# Tuning a minibinder against a Runella DjlA domain protein

The binder covers a positively charged surface of its target, the co-chaperone DjlA N-terminal domain-containing protein from Runella. Helices rich in arginine and lysine flank a loop and an exposed strand, with several hydrophobic side chains among the charges.

Target sequence: MEALSPLLYSGLGSIIYALIKFDGRMQSEESLNARLILLDQGPLGVQAVHSFQLCEHYRKSVEEAYHSAMNCFVSHKKELNHEVKQYFIGVMRKIVKSDNRVTRKEVEFLKKFREDLHNI

Starting binder: MTKKEKLLEIGLEIAEILVDLQIEIDKKNKDYAIFDYMEYDEKKGILKIYLKKDKDKPIIIEIN

A model of the two together, with the target as the first chain:
């Protein structure tokens, strides 16, 4: 993966916060797994964890976190190529599978996110 | 890719298709809900897909 702006990873952290909050599982195994998976992405994954934690600290709503993430992505549109979009979608898919359970709400969220990323 | 990872990925692909199908069915029959959730059973090594109308009878997916 090519080097990406840390601000794109801030967007990734925000969107993952939105996902987990939307599903109502913030205090779940999925929330813990999300942070671990992000840390496994390397140094820039730490930036995503930081953004996730800021969303928690400020108690952002799902809508606020989603909007913040999309603003990050739009602002860095030139770096957000197809490969990066597929990578971010892949991280999201990994997180939803991480606690061995995938709900209809999570599938709907992923589909909306993929569609919105495609339109950037 | 482990057996578990393969089953979960297959399940997620199926779930996405069922959600798409739900949209088309809603246009024709608005009260029908298809996909509810899926769950990987660690003990049995199988994937269970639960549909809204058959909560006691999940679709079982397994691979060798």
């Amino acid at each position: 993966m090519e080097a990406l702006s840390p601000l794109l990873y801030s967007g990734l952290g925000s969107i993952i916060y939105a996902l987990i909050k939307f599903d109502g599982r913030m205090q779940s195994e999925e929330s813990l797994n999300a942070r671990l998976i992000l840390l496994d992405q390397g140094p820039l994954g730490v930036q995503a964890v930081h953004s996730f934690q800021l969303c928690e600290h400020y108690r952002k709503s799902v809508e606020e976190a989603y909007h913040s993430a999309m603003n990050c992505f739009v602002s860095h549109k030139k770096e957000l190529n197809h490969e990066v979009k597929q990578y971010f979608i892949g991280v999201m898919r990994k997180i939803v599978k991480s606690d061995n359970r995938v709900t209809r709400k999570e599938v709907e969220f992923l589909k909306k996110f993929r569609e919105d990323l495609h339109n950037i | 890719m482990t057996k578990k990872e393969k089953l979960l990925e297959i399940g997620l692909e199926i779930a996405e298709i069922l959600v798409d199908l739900q949209i088309e069915i809603d246009k024709k029959n608005k009260d029908y809900a298809i996909f509810d959730y899926m769950e990987y059973d660690e003990k049995k090594g199988i994937l269970k897909i639960y549909l809204k109308k058959d909560k006691d009878k999940p679709i079982i997916i397994e691979i060798n």

All structures and outcomes here are computed predictions, untested by experiment.

The 64-residue binder lays its first helix against this surface and pairs its second strand with the target's strand. Below, residues numbered 93 or higher belong to the target, and all others to the binder. Each candidate is built on, and compared with, the best design so far.

## Tyr40 to His

What happens with histidine at position 40, in the second strand?

Result: The candidate is inferior by the score. His40 keeps tyrosine's backbone hydrogen bond and packing with target Asn100 and adds another hydrogen bond. However, the Glu39 salt bridge to target Arg101 and some helix packing disappear, which may outweigh the addition.

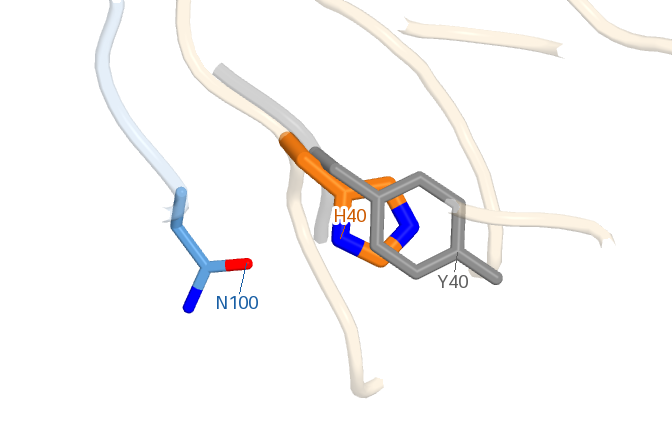
Tyr40 to His beside target Asn100, with the old side chain gray, the new one orange and the target blue. These views use one predicted model apiece and draw its polar contacts as dashes; the text goes by what most predictions agree on, which may be fewer bonds.

## Leu8 to Phe and Met38 to Gln

How do phenylalanine in the first helix and glutamine in the second strand fare?

Result: They bring a large predicted loss. Position 8 shifts its packing from target Asn100 to Val102, while Gln38 keeps methionine's contacts with Val102. A polar amide may suit that valine poorly, but either replacement could be responsible.

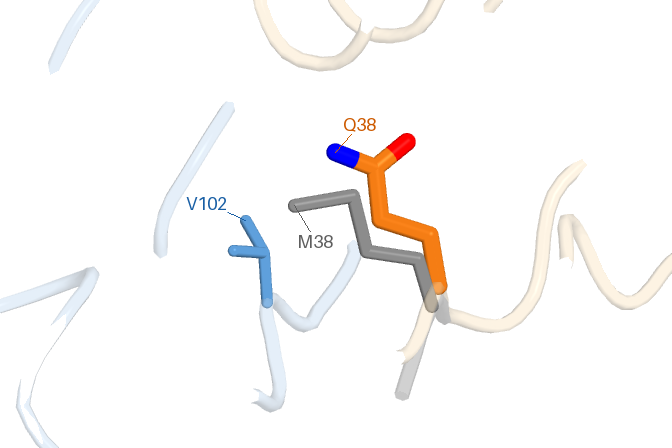
Met38 to Gln beside target Val102.

## Glu16 to Pro

What does proline do in the first helix?

Result: It is predicted to destabilize the complex. Salt bridges to target Arg93 and Arg114 give way to packing against Val107 and Lys111. Lost charge pairing is a likely cause, and proline may also strain the helix.

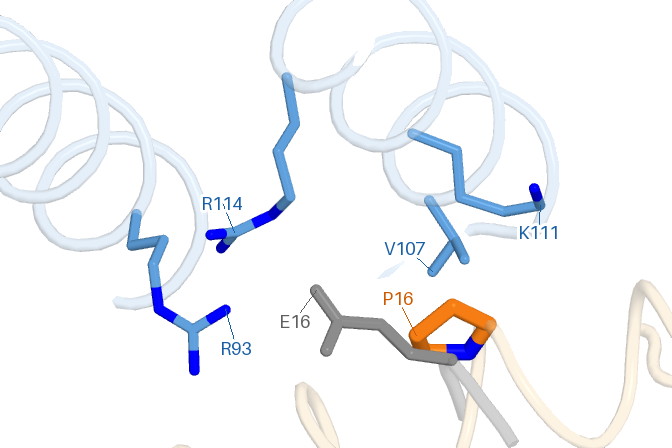
Glu16 to Pro with target Arg93, Val107, Lys111 and Arg114.

## Met38 to Phe and Tyr40 to Gly

What if the second strand gains one ring and sheds another?

Result: The score is essentially unchanged, and the pair is not kept. Phe38 rests against target Val102 as methionine does, while Gly40 gives up packing with Asn100. Both backbone hydrogen bonds survive, suggesting that the strand pairing tolerates different side chains.

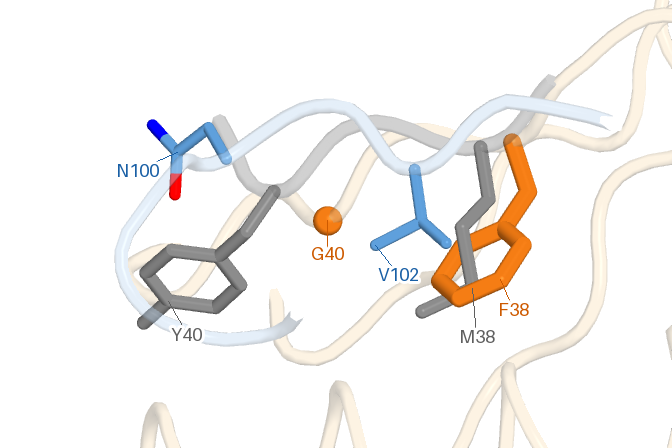
Met38 to Phe and Tyr40 to Gly with target Asn100 and Val102.

## Lys4 to Arg and Leu8 to Lys

How does the first helix respond to these basic residues?

Result: The pair is a predicted loss. Arg4 drops lysine's hydrogen bond to target Asn100. Lys8 also leaves Asn100, though it bonds to the backbone of Lys97. Extra positive charge may be unwelcome on this basic surface.

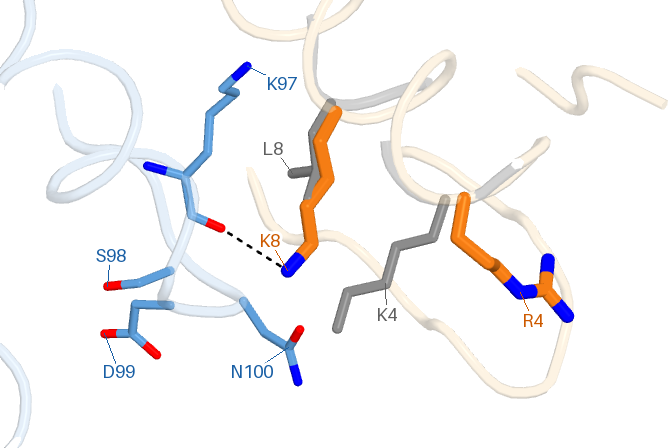
Lys4 to Arg and Leu8 to Lys near target Lys97 and Asn100.

## Leu12 to Ile and Glu13 to Gly

What follows from isoleucine and glycine in mid-helix?

Result: This candidate is inferior by the score. Leu12 touches target Arg93, Lys97 and Leu110, whereas Ile12 reaches only Lys97. Glu13 has little contact to lose, but glycine could loosen the helix, so both replacements may contribute.

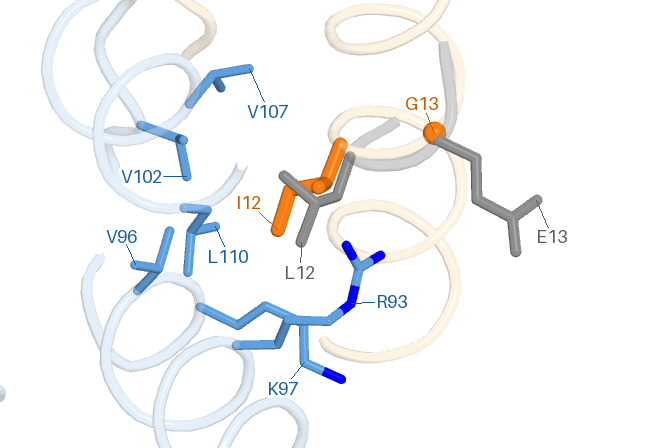
Leu12 to Ile and Glu13 to Gly near target Arg93, Lys97 and Leu110.

## Leu21 to Ala

What does a smaller side chain do in the loop after the first helix?

Result: It gives a predicted gain, and Ala21 is carried forward. Neither residue makes lasting contact with the target, so the contacts do not explain the gain.

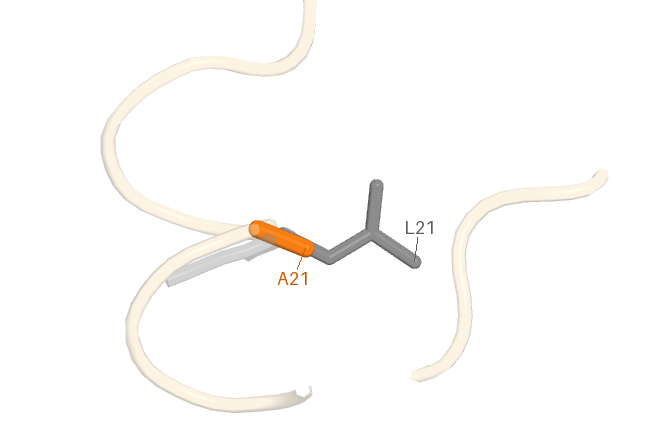
Leu21 to Ala, with no target residue near enough to draw.

## Tyr37 to Arg and Pro58 to Ser

How do arginine in the second strand and serine in the fourth fare?

Result: The candidate is superior by the score, and both are kept. Arg37 gives up tyrosine's packing with target Arg101 and Thr103 and sits near the like charge of Arg101. Position 58 stays off the interface. New packing of Phe35 with target Val107 and Glu39 with Arg101 may compensate, but neither replacement can be credited alone.

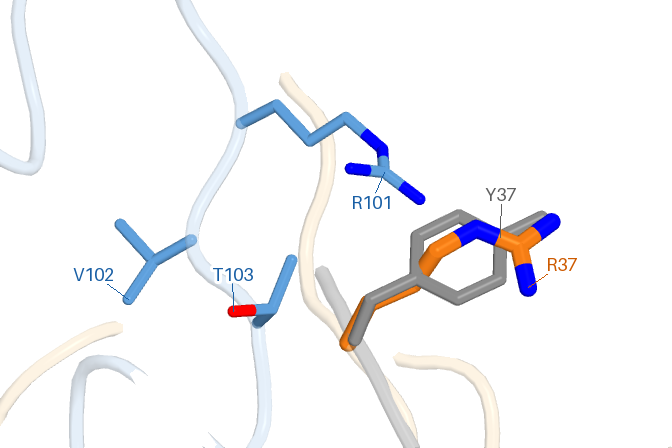
Tyr37 to Arg with target Arg101, Val102 and Thr103.

## Gln22 to Val and Tyr40 to His

What happens when a loop valine accompanies histidine in the strand?

Result: A large predicted loss follows. Val22 loses glutamine's glancing contact with target Arg104. His40 again adds a hydrogen bond to target Asn100, but Leu8 and Glu42 let go of that residue, possibly a poor exchange.

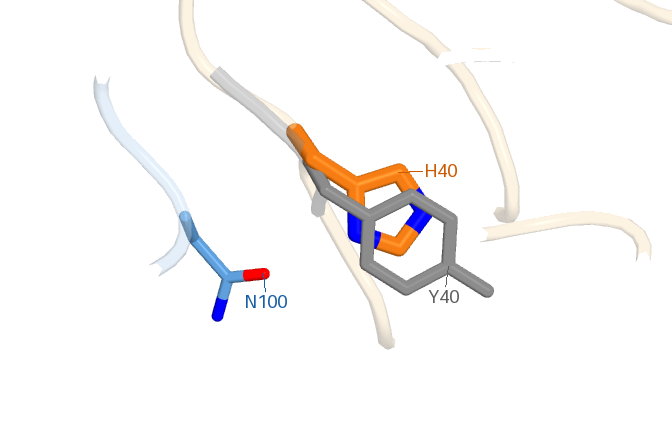
Tyr40 to His beside target Asn100.

## Val19 to Phe and Glu39 to Tyr

What do aromatic rings do at these helix and strand positions?

Result: The score stays about level, and neither is kept. Phe19 extends valine's packing from target Arg104 and Val107 to Glu108 and Lys111, while Tyr39 forfeits the salt bridge to Arg101. The effects may cancel.

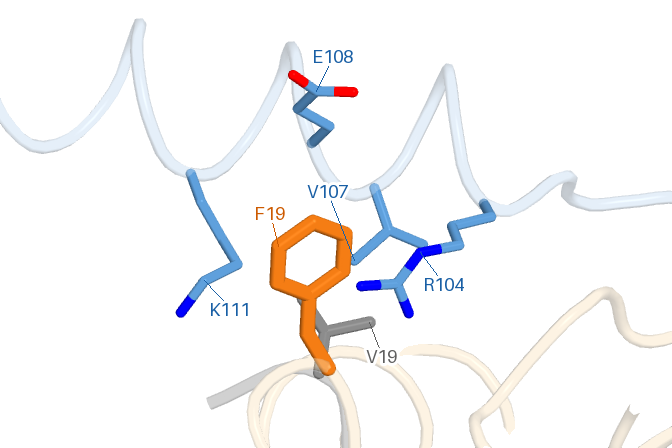
Val19 to Phe with target Arg104, Val107, Glu108 and Lys111.

## Leu8 to Gln

How does a polar amide fare early in the first helix?

Result: It is predicted to destabilize the complex greatly. Gln8 bonds to the backbone of target Lys97 but loses leucine's packing with Asn100, and Lys4 releases Asn100 too. Leucine's nonpolar fit appears more valuable than the new bond.

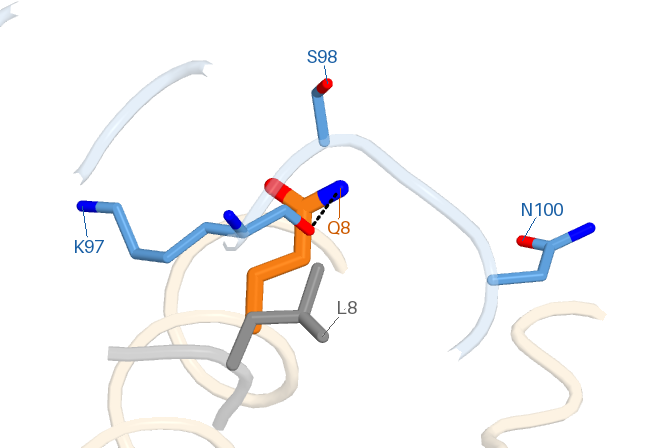
Leu8 to Gln with target Lys97, Ser98 and Asn100.

## Tyr40 to His

What does this histidine do alone, now that Ala21, Arg37 and Ser58 are present?

Result: It is inferior by the score. His40 retains the backbone hydrogen bond to target Asn100 without tyrosine's packing. Earlier His40 candidates keep that packing and also fall behind, so its loss cannot be the whole explanation.

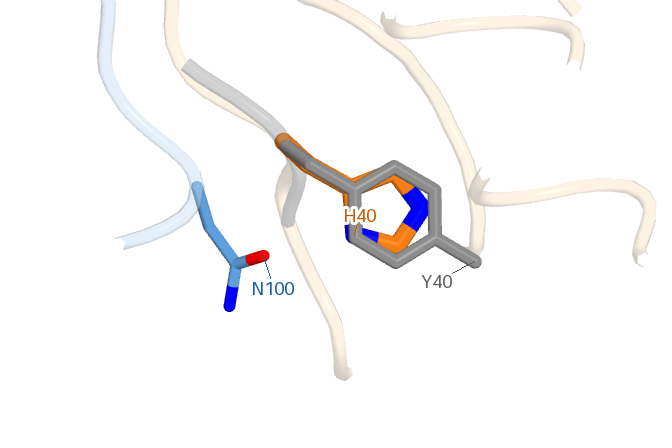
Tyr40 to His next to target Asn100.

## Leu12 to Arg

What if the middle of the first helix carries arginine?

Result: The predicted loss is large. Arg12 still touches target Arg93, now with like charges close together, and no longer packs against Lys97. The Glu9 salt bridge to Arg93 and the packing of Leu8 also vanish, consistent with repulsion unsettling the helix contacts.

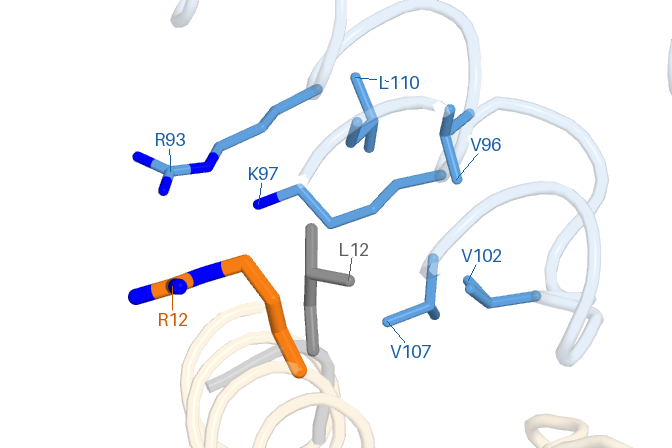
Leu12 to Arg near target Arg93, Lys97 and Leu110.

## Asp31 to Glu and Glu42 to Asp

What comes of lengthening a second-strand acid and shortening a loop acid?

Result: The pair is predicted to stabilize the complex and is carried forward. Position 31 stays clear of the target, and Asp42 preserves the hydrogen bond to Asn100. Elsewhere, Glu16 and Val19 gain backbone hydrogen bonds with target Lys111 and Arg104, respectively. A subtle repositioning may be responsible, though it cannot be assigned to either replacement.

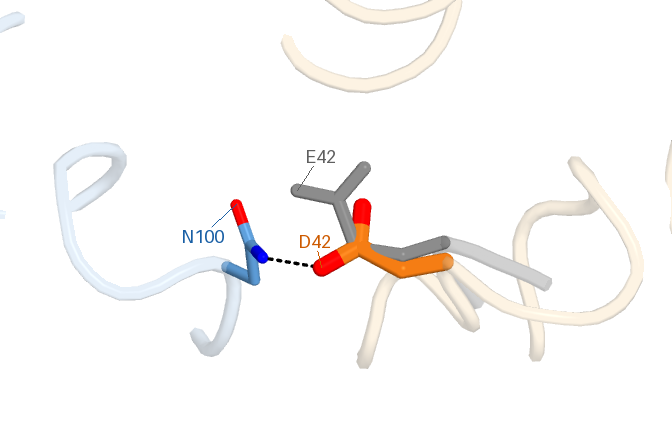
Glu42 to Asp beside target Asn100.

## Ile34 to Met

How does an unbranched side chain fare at this second-strand position?

Result: The candidate is far inferior by the score. Both residues merely graze target Arg104, so the contacts offer no explanation. Isoleucine's preference for strands may help support the binder's fold.

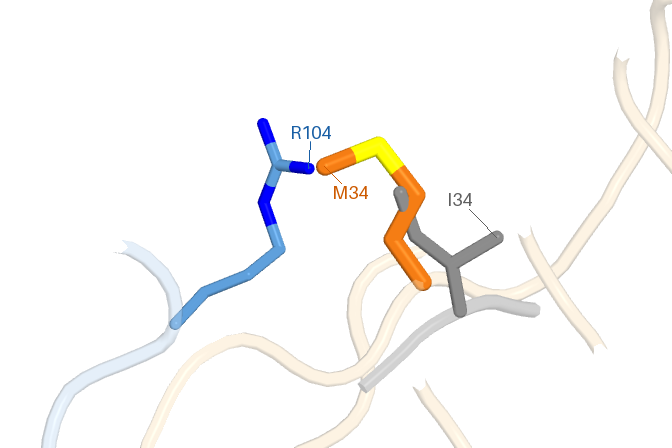
Ile34 to Met beside target Arg104.

## Leu12 to Met and Glu39 to Arg

What do methionine in the helix and a charge reversal in the strand produce?

Result: They produce a predicted loss. Met12 keeps target Arg93 and Lys97 but exchanges Leu110 for Val102. Arg39 loses glutamate's salt bridge and packing with Arg101, a plausible cost that this pair does not isolate.

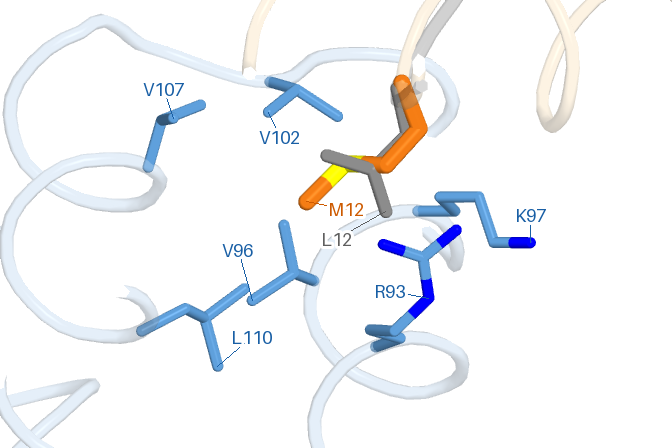
Leu12 to Met near target Arg93, Lys97, Val102 and Leu110.

## Asp20 to Tyr and Phe35 to Asp

What if the first helix gains a ring and the second strand an acid?

Result: The candidate is far inferior by the score. The replacements remove the acid that pairs with target Lys111 and the ring that lies against Arg104 and Val107. The binder cannot be placed reliably, so its new contacts are unknown.

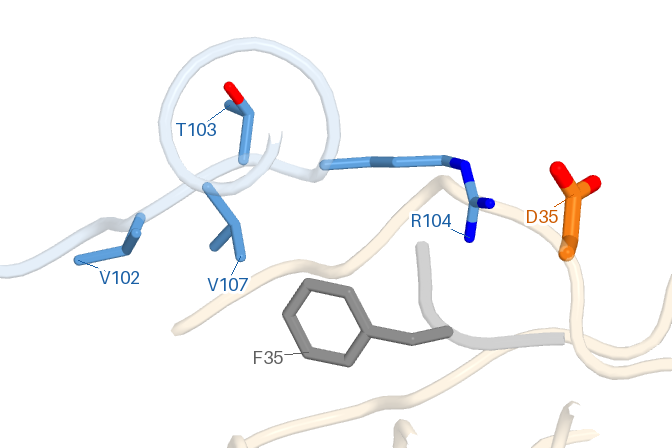
Phe35 to Asp, overlaid on the earlier design's pose, with target Val102, Thr103, Arg104 and Val107.

## Arg37 to Phe

What happens when this strand position becomes aromatic again?

Result: The replacement is predicted to destabilize the complex. Phe37 packs against target Arg101 and Thr103, which arginine only brushes. Meanwhile Glu39 stops packing with Arg101, and Glu16 and Val19 lose their backbone hydrogen bonds to the target, so closer local contact may come at a wider cost.

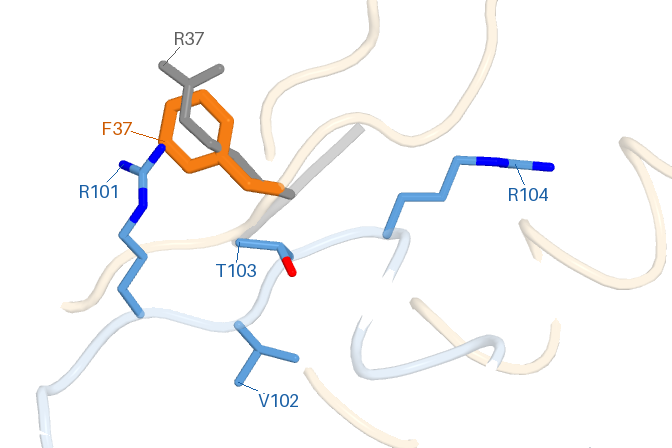
Arg37 to Phe with target Arg101, Val102, Thr103 and Arg104.

## The design with Ala21, Glu31, Arg37, Asp42 and Ser58

The best design overall combines Leu21 to Ala, Asp31 to Glu, Tyr37 to Arg, Glu42 to Asp and Pro58 to Ser. It is far superior to the start by the score, and its interface is predicted with confidence.

Final binder: MTKKEKLLEIGLEIAEILVDAQIEIDKKNKEYAIFDRMEYDDKKGILKIYLKKDKDKSIIIEIN

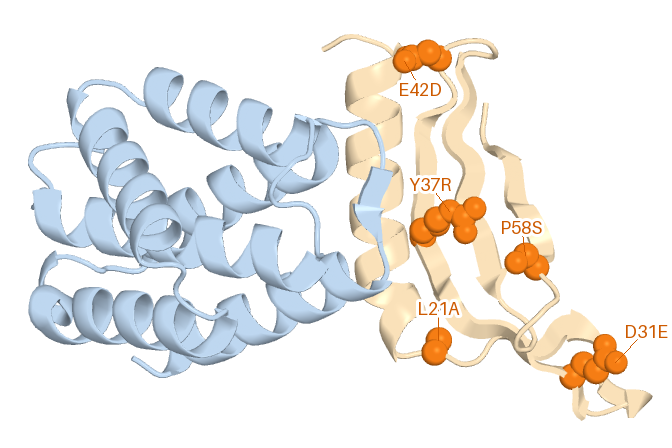
The final complex, with the target pale blue, the binder pale orange and side chains that differ from the start as orange spheres.

## What does this target want from a binder?

The predictions favor acids facing the target's basic residues: Glu9 with Arg93 and Lys97, Glu16 with Arg93 and Arg114, Asp20 with Lys111, and Glu39 with Arg101. They also favor nonpolar packing, with leucines at 8 and 12 against target Lys97 and its neighbors, and hydrophobic residues at 19 and 35 against Arg104 and Val107.

The backbones of binder positions 36, 38 and 40 pair with target Arg104, Val102 and Asn100, while Lys4 and Asp42 add hydrogen bonds to Asn100. Alanine at 21, isoleucine at 34 and arginine over phenylalanine at 37 are preferred despite little or no direct contact.

The predictions argue against polar residues at 8, positive charge at 12, proline at 16 and histidine at 40. A new hydrogen bond or packing contact is best judged alongside what the rest of the modelled interface gives up.